A cysteine sits on a strand of this target, flanked by two arginines, with a short helix nearby. The target is a FeoA-like domain-containing ferrous iron transporter protein from a Planctomycetota bacterium, and the binder is an 89-residue minibinder. Nothing here has been tested at the bench: structures and binding outcomes alike come from computation.

Target sequence: MSTALQLTLESLADGEAARIVDYCGDCECANRLSEIGLRIGVNVRMVKQGCPCIVAIGEQRLCYRPHDDCTVIVELN

Starting binder: EEIIARYRNRNIEIIIYAERDEGDVVKIRVLLINGDGVKEDVVRMPPEDLDEEFLRDLIRAILELYGFDASVDDNDIEFFPLKEIEEDD

Folding the sequences together gives this model.
């Protein structure tokens, strides 16, 4: 079975890559995440898991603190 | 670009700079300095998340990322006035 598994971005292990597919939570928080580069359709790679976590998007790195108000949903691969 | 934190322990130094970037984002430049050389990382983050607790946790994450001892003591960190970057524009 090759169904894509959905996880929270913060649960990716160091080095894992995934694609952003959704947000869960407050839409204002989702807009803020989108402004810093965490947009639906974007491929991310976990650089350092934690709170805050460091993720890579292309040649950029983002540092963000996982928040109760909004969760980023990703699919592995 | 303003220095906002400096961590020093043994022969390791981490200097953190910040500046306001486009799109209501803060650009953070991190320099890790040790006897072998200098490593630089640039990350972006929401300005509302930037406080001393965040900086302490960031320093720990950087140390872990490069394989150094991440036992961070508050006495090893010097914080600079964060208010200067919050008052931009």
């Amino acid at each position: 079975m090759s169904t894509a598994l959905q996880l929270t971005l913060e649960s990716l292990a160091d080095g894992e890559a995934a694609r952003i597919v959704d947000y869960c939570g407050d839409c204002e928080c989702a807009n803020r995440l989108s402004e810093i580069g965490l947009r639906i359709g974007v491929n991310v790679r976990m650089v350092k898991q934690g709170c805050p976590c460091i993720v890579a998007i292309g040649e950029q790195r983002l540092c963000y603190r996982p928040h109760d108000d909004c969760t980023v949903i990703v699919e592995l691969n | 670009e303003e220095i906002i934190a400096r961590y020093r322990n043994r022969n390791i130094e981490i200097i953190i700079y910040a500046e306001r970037d486009e799109g209501d984002v803060v650009k953070i430049r991190v320099l890790l300095i040790n006897g072998d050389g200098v490593k630089e990382d640039v990350v972006r983050m929401p300005p509302e998340d930037l406080d001393e607790e965040f900086l302490r946790d960031l320093i720990r994450a950087i140390l872990e990322l490069y394989g150094f001892d991440a036992s961070v003591d508050d006495n090893d960190i010097e914080f600079f006035p964060l208010k200067e970057i919050e008052e931009d524009d």

The binder's fourth strand pairs with the target's backbone at Arg61 and that cysteine, Cys63. Its first helix lies across the target's Val47, Lys48, Pro52 and Arg65. Each design below mutates the best design so far and is compared with it.

Does Arg44→Met, on the pairing strand, bring stronger predicted binding than the starting design has?

Prediction: no, binding is about the same, and Arg44 stays. Either residue packs against the target's Leu62 and makes backbone hydrogen bonds to Arg61 and Cys63, so the charge appears dispensable.

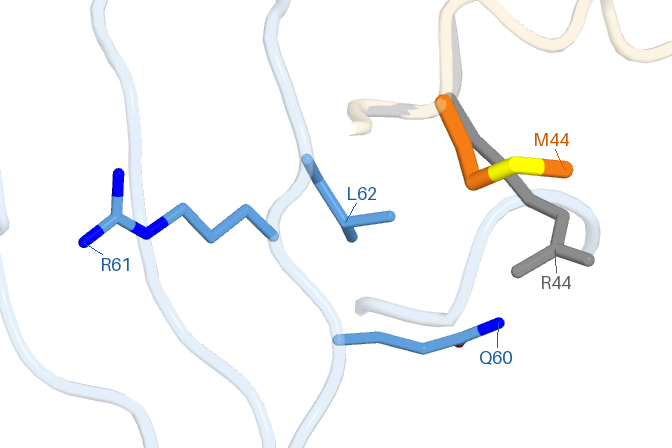
Arg44→Met beside target Gln60, Arg61 and Leu62, with the old side chain gray, the new one orange and target residues blue. In every panel, a dashed line is a polar contact in that particular model; the discussion ignores those that don't recur across predictions.

Stronger, weaker or unchanged: where do Glu53→Asp and Phe54→Tyr, in the first helix, belong?

Prediction: a weaker binder, so neither is kept. Glu53 only grazes the target's Arg65, while Phe54 packs against Pro52, Cys63 and Arg65. The mutant cannot be placed reliably, and this design cannot separate the two changes.

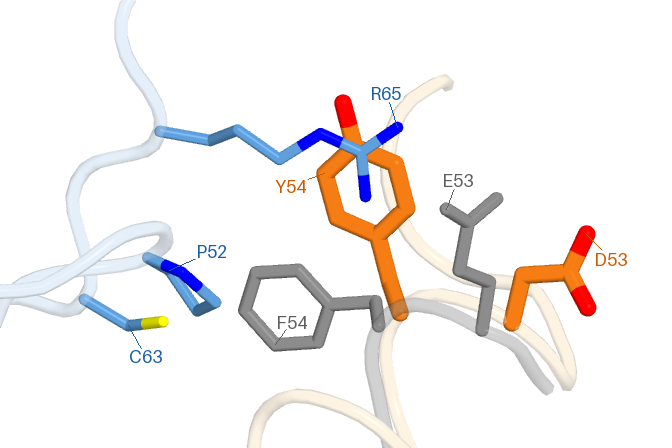
Glu53→Asp and Phe54→Tyr, with target Pro52, Cys63 and Arg65.

Does Phe54→Tyr alone weaken or strengthen the modelled grip?

Prediction: it weakens it, and Phe54 stays. Again the binder's position is uncertain. One added hydroxyl is enough, perhaps because it fits poorly where the ring meets the target's Pro52 and Cys63.

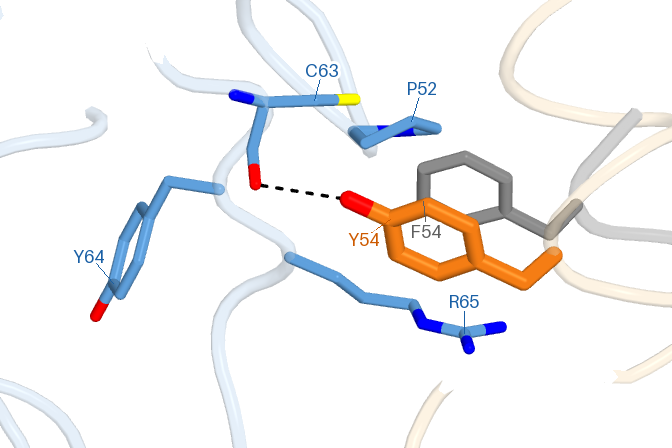
Phe54→Tyr near target Pro52, Cys63, Tyr64 and Arg65.

Is the loop pair Gly23→Glu and Pro47→Leu worth pursuing?

Prediction: yes, it binds better, and both mutations carry forward. The old residues brush the target's Glu35 and Arg32 respectively, and neither replacement makes a lasting contact. Elsewhere, binder Phe54 gains the target's Tyr64, Asp57 leaves Pro52, and Asp24 ends up near the like-charged Glu35. The loops may reseat the binder, but the contacts offer no clear explanation.

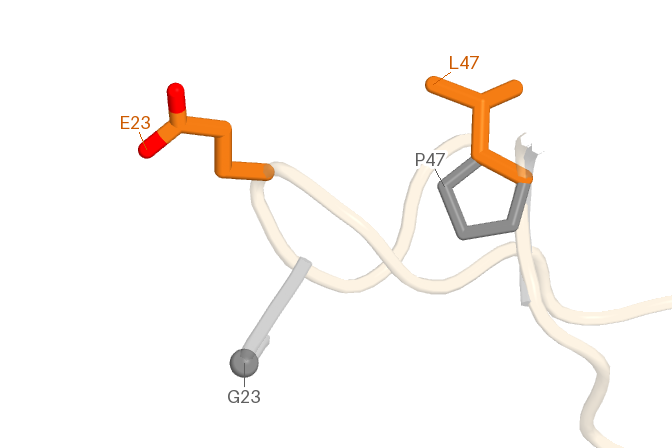
Gly23→Glu and Pro47→Leu, with the old binder laid onto the new pose and no target residue close enough to draw.

If Leu58→Ile were made in the first helix, would predicted binding suffer?

Prediction: yes, it would, so Leu58 stays. Leucine lightly touches the target's Pro52, Ile54 and Cys63. Isoleucine packs on Cys63, and binder Asp57 returns to Pro52, but Phe54 loses Tyr64. Branching close to the backbone may nudge the helix out of place.

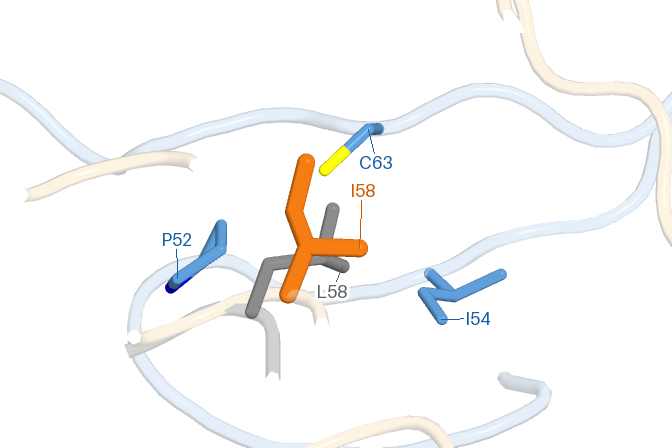
Leu58→Ile among target Pro52, Ile54 and Cys63.

Do the helix mutations Glu53→Arg and Glu64→Arg improve on the best design so far?

Prediction: no, binding weakens, and both are dropped. Position 53 skims the target's Arg65 either way. Glu64 loses its packing and salt bridge with the target's Lys48, as arginine merely brushes residues 48 to 52. That lost bridge is a plausible cause, though both mutations put positive charge near positive charge.

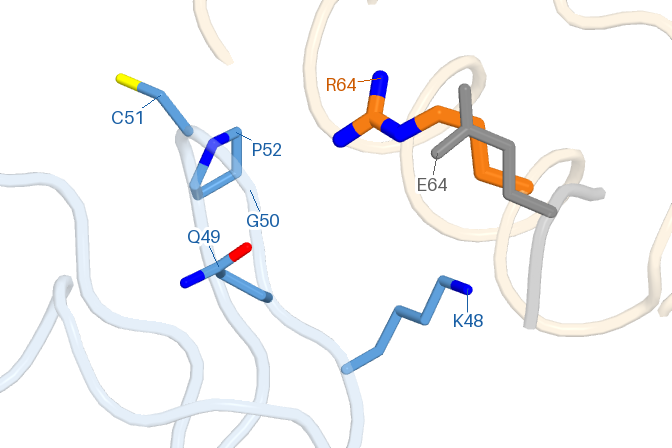
Glu64→Arg along the target stretch from Lys48 to Pro52.

Which bin does Leu65→Asp, further along that helix, fall into: stronger, weaker or no change?

Prediction: a far weaker binder, and it is discarded. Leu65 rests on the target's Val47 and Lys48, whereas the aspartate version finds no dependable pose. A short, charged side chain is probably a poor cover for this greasy surface.

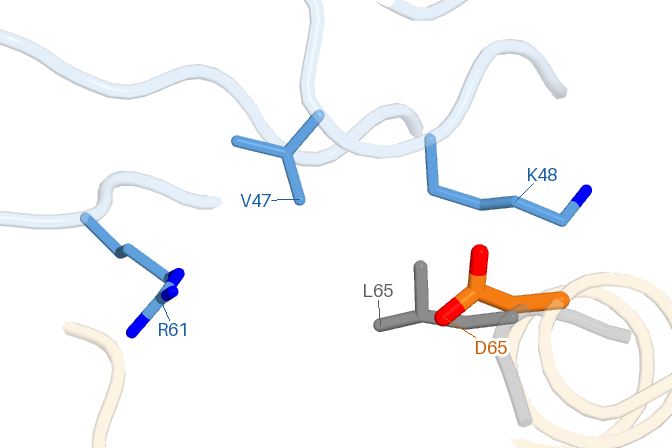
Leu65→Asp near target Val47, Lys48 and Arg61.

Does Leu65→Met loosen or tighten the modelled grip?

Prediction: neither, the grip is essentially unchanged, and Leu65 stays. Methionine keeps the target's Lys48 and trades Val47 for Ile54. A flexible hydrophobic chain seems able to do leucine's job.

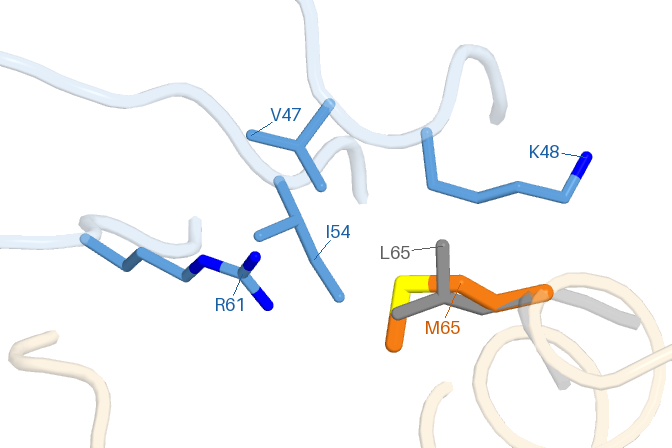
Leu65→Met with target Val47, Lys48, Ile54 and Arg61.

Is Phe54→Tyr worth pursuing with the two loop mutations in place?

Prediction: no, it binds worse, and Phe54 remains. Tyrosine hydrogen-bonds to the backbone of the target's Cys63 and still packs on Cys63 and Arg65, but gives up Pro52 and Tyr64. The new bond apparently does not repay the lost packing.

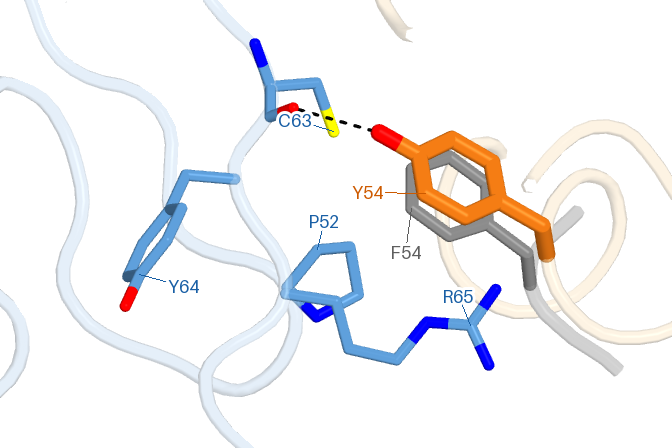
Phe54→Tyr in the updated binder, with target Pro52, Cys63, Tyr64 and Arg65.

Would the loop mutation Glu48→Asp hurt predicted binding?

Prediction: no, it would hold steady, and Glu48 stays. The shorter acid keeps the salt bridge to the target's Arg32 and sheds the packing against it, which seems to matter little.

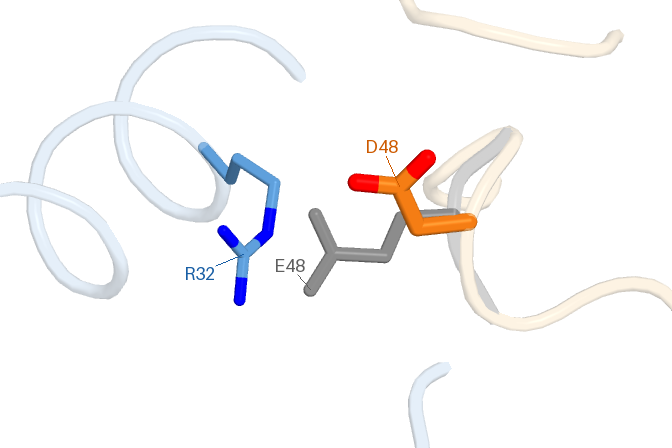
Glu48→Asp facing target Arg32.

Does Asp24→His, in a loop facing the target's helix, beat the best design so far?

Prediction: yes, binding is stronger, and His24 carries forward. Aspartate sits close to the target's Glu35, acid beside acid. Histidine packs against Glu35 instead, plausibly relieving the repulsion. Meanwhile, binder Asp51 takes over from Asp57 in the salt bridge to the target's Arg65.

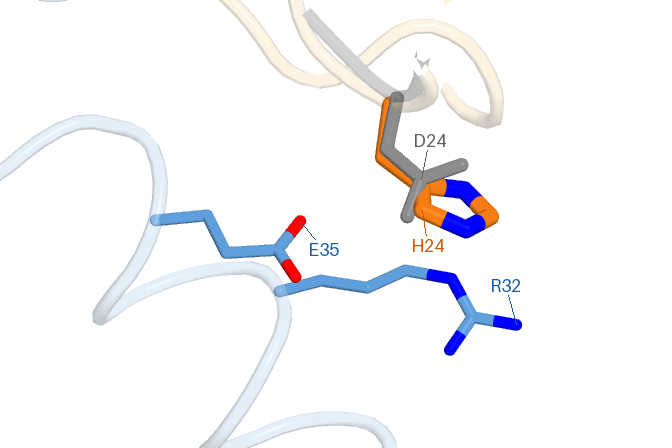
Asp24→His beside target Arg32 and Glu35.

Stronger, weaker or unchanged: how do Val43→Gln on the pairing strand and Phe54→Gln in the helix sort?

Prediction: no real change in binding, and neither is adopted. Gln43 keeps the target's Arg61 and Leu62 but swaps Cys63 for Ile54. Gln54 loses Cys63 and Tyr64, holds Pro52 and Arg65, and adds a hydrogen bond to Arg65. Gains may offset losses; at least in this pairing, position 54 needs no ring.

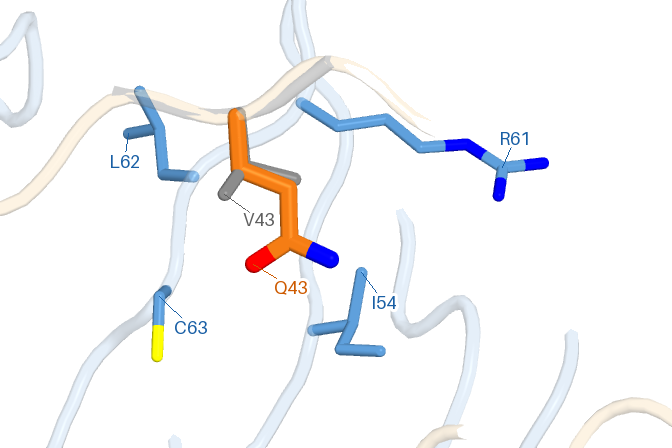
Val43→Gln with target Ile54, Arg61, Leu62 and Cys63.

Do Glu48→Gln and Leu58→Met weaken or strengthen the modelled hold?

Prediction: they weaken it, and both are left behind. Gln48 packs on the target's Arg32 but cannot form a salt bridge. Met58 packs on Cys63 while binder Met45 loses it, so the methionines may compete. Binder Asp49 and Asp51 also let go of the target's Arg65 as Asp57 takes it up. Either mutation could be responsible.

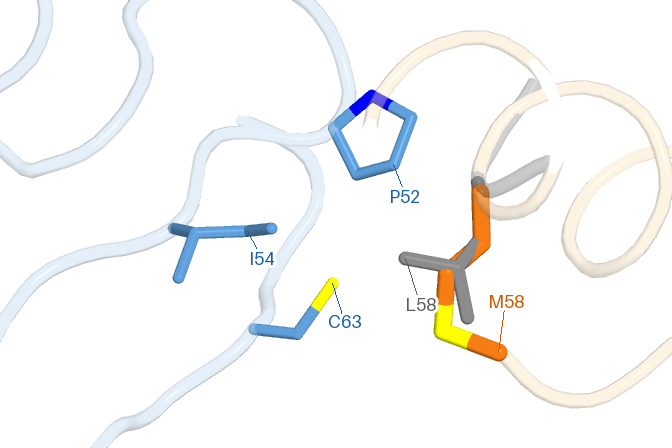
Leu58→Met near target Pro52, Ile54 and Cys63.

Is Ala61→Thr, in the first helix, worth pursuing?

Prediction: not for binding, which is about unchanged, so Ala61 stays. Alanine scarcely reaches the target's Lys48 and Pro52. Threonine packs on Lys48 and Ile54 and hydrogen-bonds to the Pro52 backbone. Contacts made by binder Pro46, Asp49 and Glu64 disappear, perhaps cancelling the benefit.

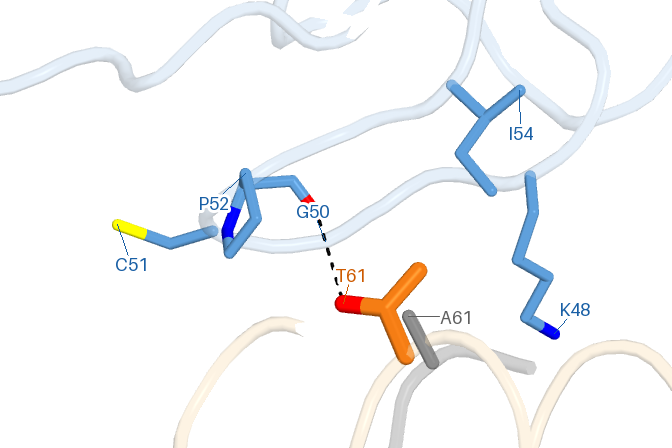
Ala61→Thr among target Lys48, Gly50, Cys51, Pro52 and Ile54.

Would predicted binding suffer with Arg44→Leu on the strand and Asp49→Ser in the following loop?

Prediction: no, it would improve, and both carry forward. Leu44 preserves the strand pairing and the packing on the target's Gln60 and Leu62, but loses arginine's hydrogen bond to the Glu35 backbone. Ser49 gives up a hydrogen bond to the backbone of the target's Arg65, whose salt bridge passes from binder Asp51 to Asp57. Leucine may suit its Leu62 neighbor, but methionine made no difference here earlier, and neither mutation can claim the credit alone.

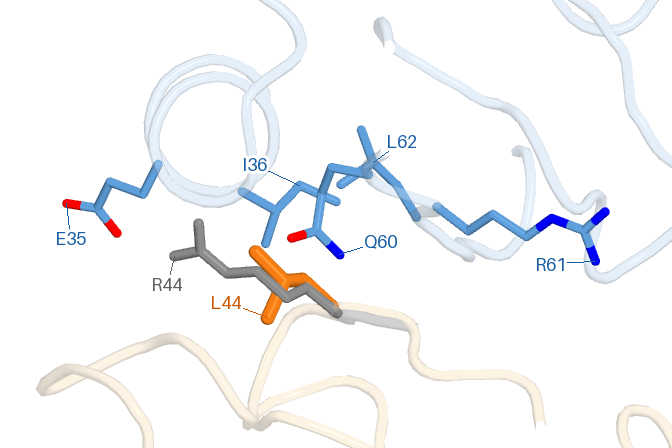
Arg44→Leu with target Glu35, Ile36, Gln60, Arg61 and Leu62.

Do Pro46→Leu, on the pairing strand, and Glu48→Met give stronger predicted binding than the best design so far?

Prediction: no, binding weakens sharply, and both are dropped. Proline's packing on the target's Ile36 dwindles to light touches on Ile36 and Cys63. Position 48, by now only grazing the target's Arg32, moves to His67. Binder Val25 and Leu44 each lose a contact too, suggesting a wider shift.

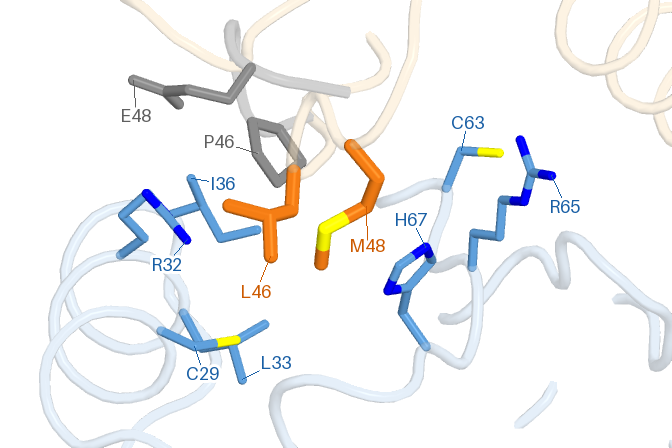
Pro46→Leu and Glu48→Met around target Arg32, Ile36, Cys63 and His67.

Where do Asn34→Asp, on the third strand, and Leu65→Tyr belong: stronger, weaker or no change?

Prediction: a weaker binder, so neither is kept. Position 34 has no lasting target contact in either form. Tyr65 packs on the target's Val47 and Lys48 as leucine does, but binder Glu64 stops packing on Lys48. The ring may crowd its neighbor, though the new aspartate could also contribute.

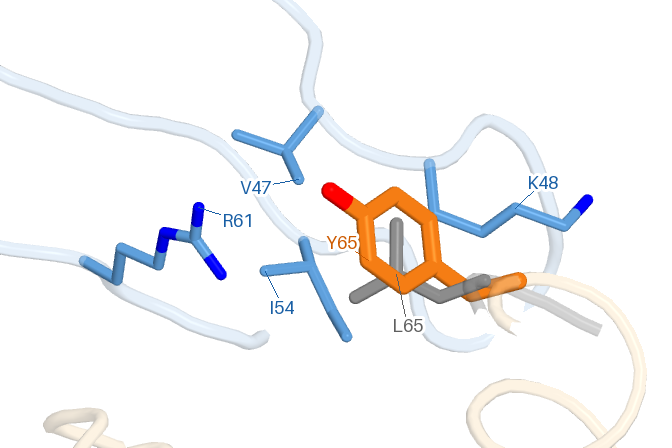
Leu65→Tyr near target Val47, Lys48, Ile54 and Arg61.

Does Pro46→Leu by itself loosen or tighten the modelled grip?

Prediction: it loosens it greatly, and Pro46 stays. Leucine packs on the target's Ile36 and adds Arg32, while binder Met45 loses Cys63. That hardly explains so large a drop; proline's compact, rigid ring may be what shapes this part of the strand.

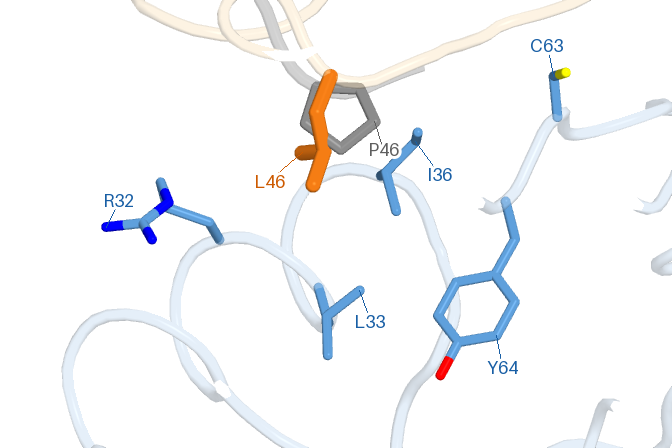
Pro46→Leu with target Arg32, Leu33, Ile36, Cys63 and Tyr64.

Is Val43→Leu, on the pairing strand, worth pursuing?

Prediction: yes, it binds better, and it is kept. Leucine retains the target's Arg61 and Cys63 and gives up Leu62, while binder Leu58 gains packing on Pro52. The larger hydrophobic side chain may help strand and helix settle onto the target together.

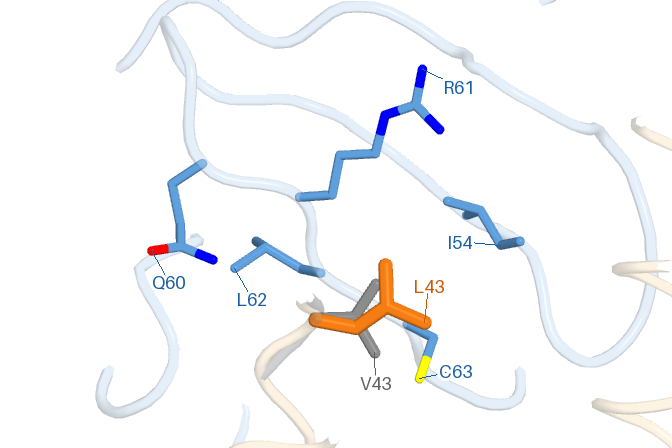
Val43→Leu among target Ile54, Gln60, Arg61, Leu62 and Cys63.

That design is the best overall, predicted to bind far better than the start and with a confidently modelled interface. It carries Gly23→Glu, Asp24→His, Val43→Leu, Arg44→Leu, Pro47→Leu and Asp49→Ser.

Final binder: EEIIARYRNRNIEIIIYAERDEEHVVKIRVLLINGDGVKEDVLLMPLESLDEEFLRDLIRAILELYGFDASVDDNDIEFFPLKEIEEDD

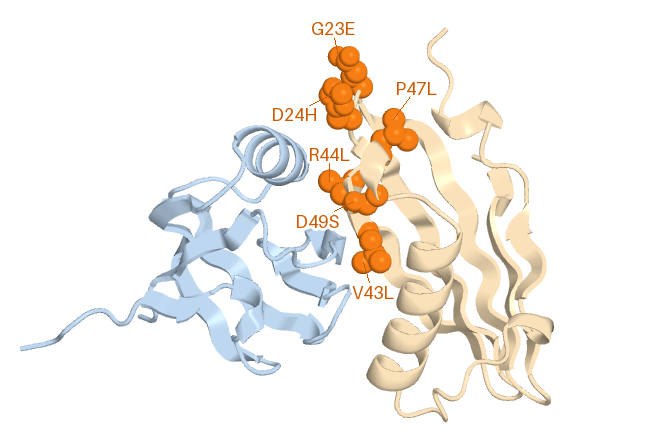
The final complex, with the target pale blue, the binder pale orange and side chains that differ from the start as orange spheres.

The predictions favor a binder that pairs a strand with the target's Arg61 and Cys63 and surrounds that pairing with hydrophobic side chains. On the strand, that means Leu43, Leu44 and Met45, followed by Pro46 against the target's Ile36. On the helix, it means Phe54 and Leu58 over the target's Pro52 and Cys63, and leucine or methionine at 65 beside Lys48.

Around this core, the favored design sets the acids Asp41, Asp57 and Glu64 opposite the target's Arg61, Arg65 and Lys48, and prefers histidine to an acid at 24, next to the target's Glu35.

The predictions count most heavily against leucine at binder position 46 and aspartate at 65, then against tyrosine at 54 and isoleucine at 58. Arginine at 64, methionine at 58 and tyrosine at 65 are also suspect, though each appears only alongside another mutation.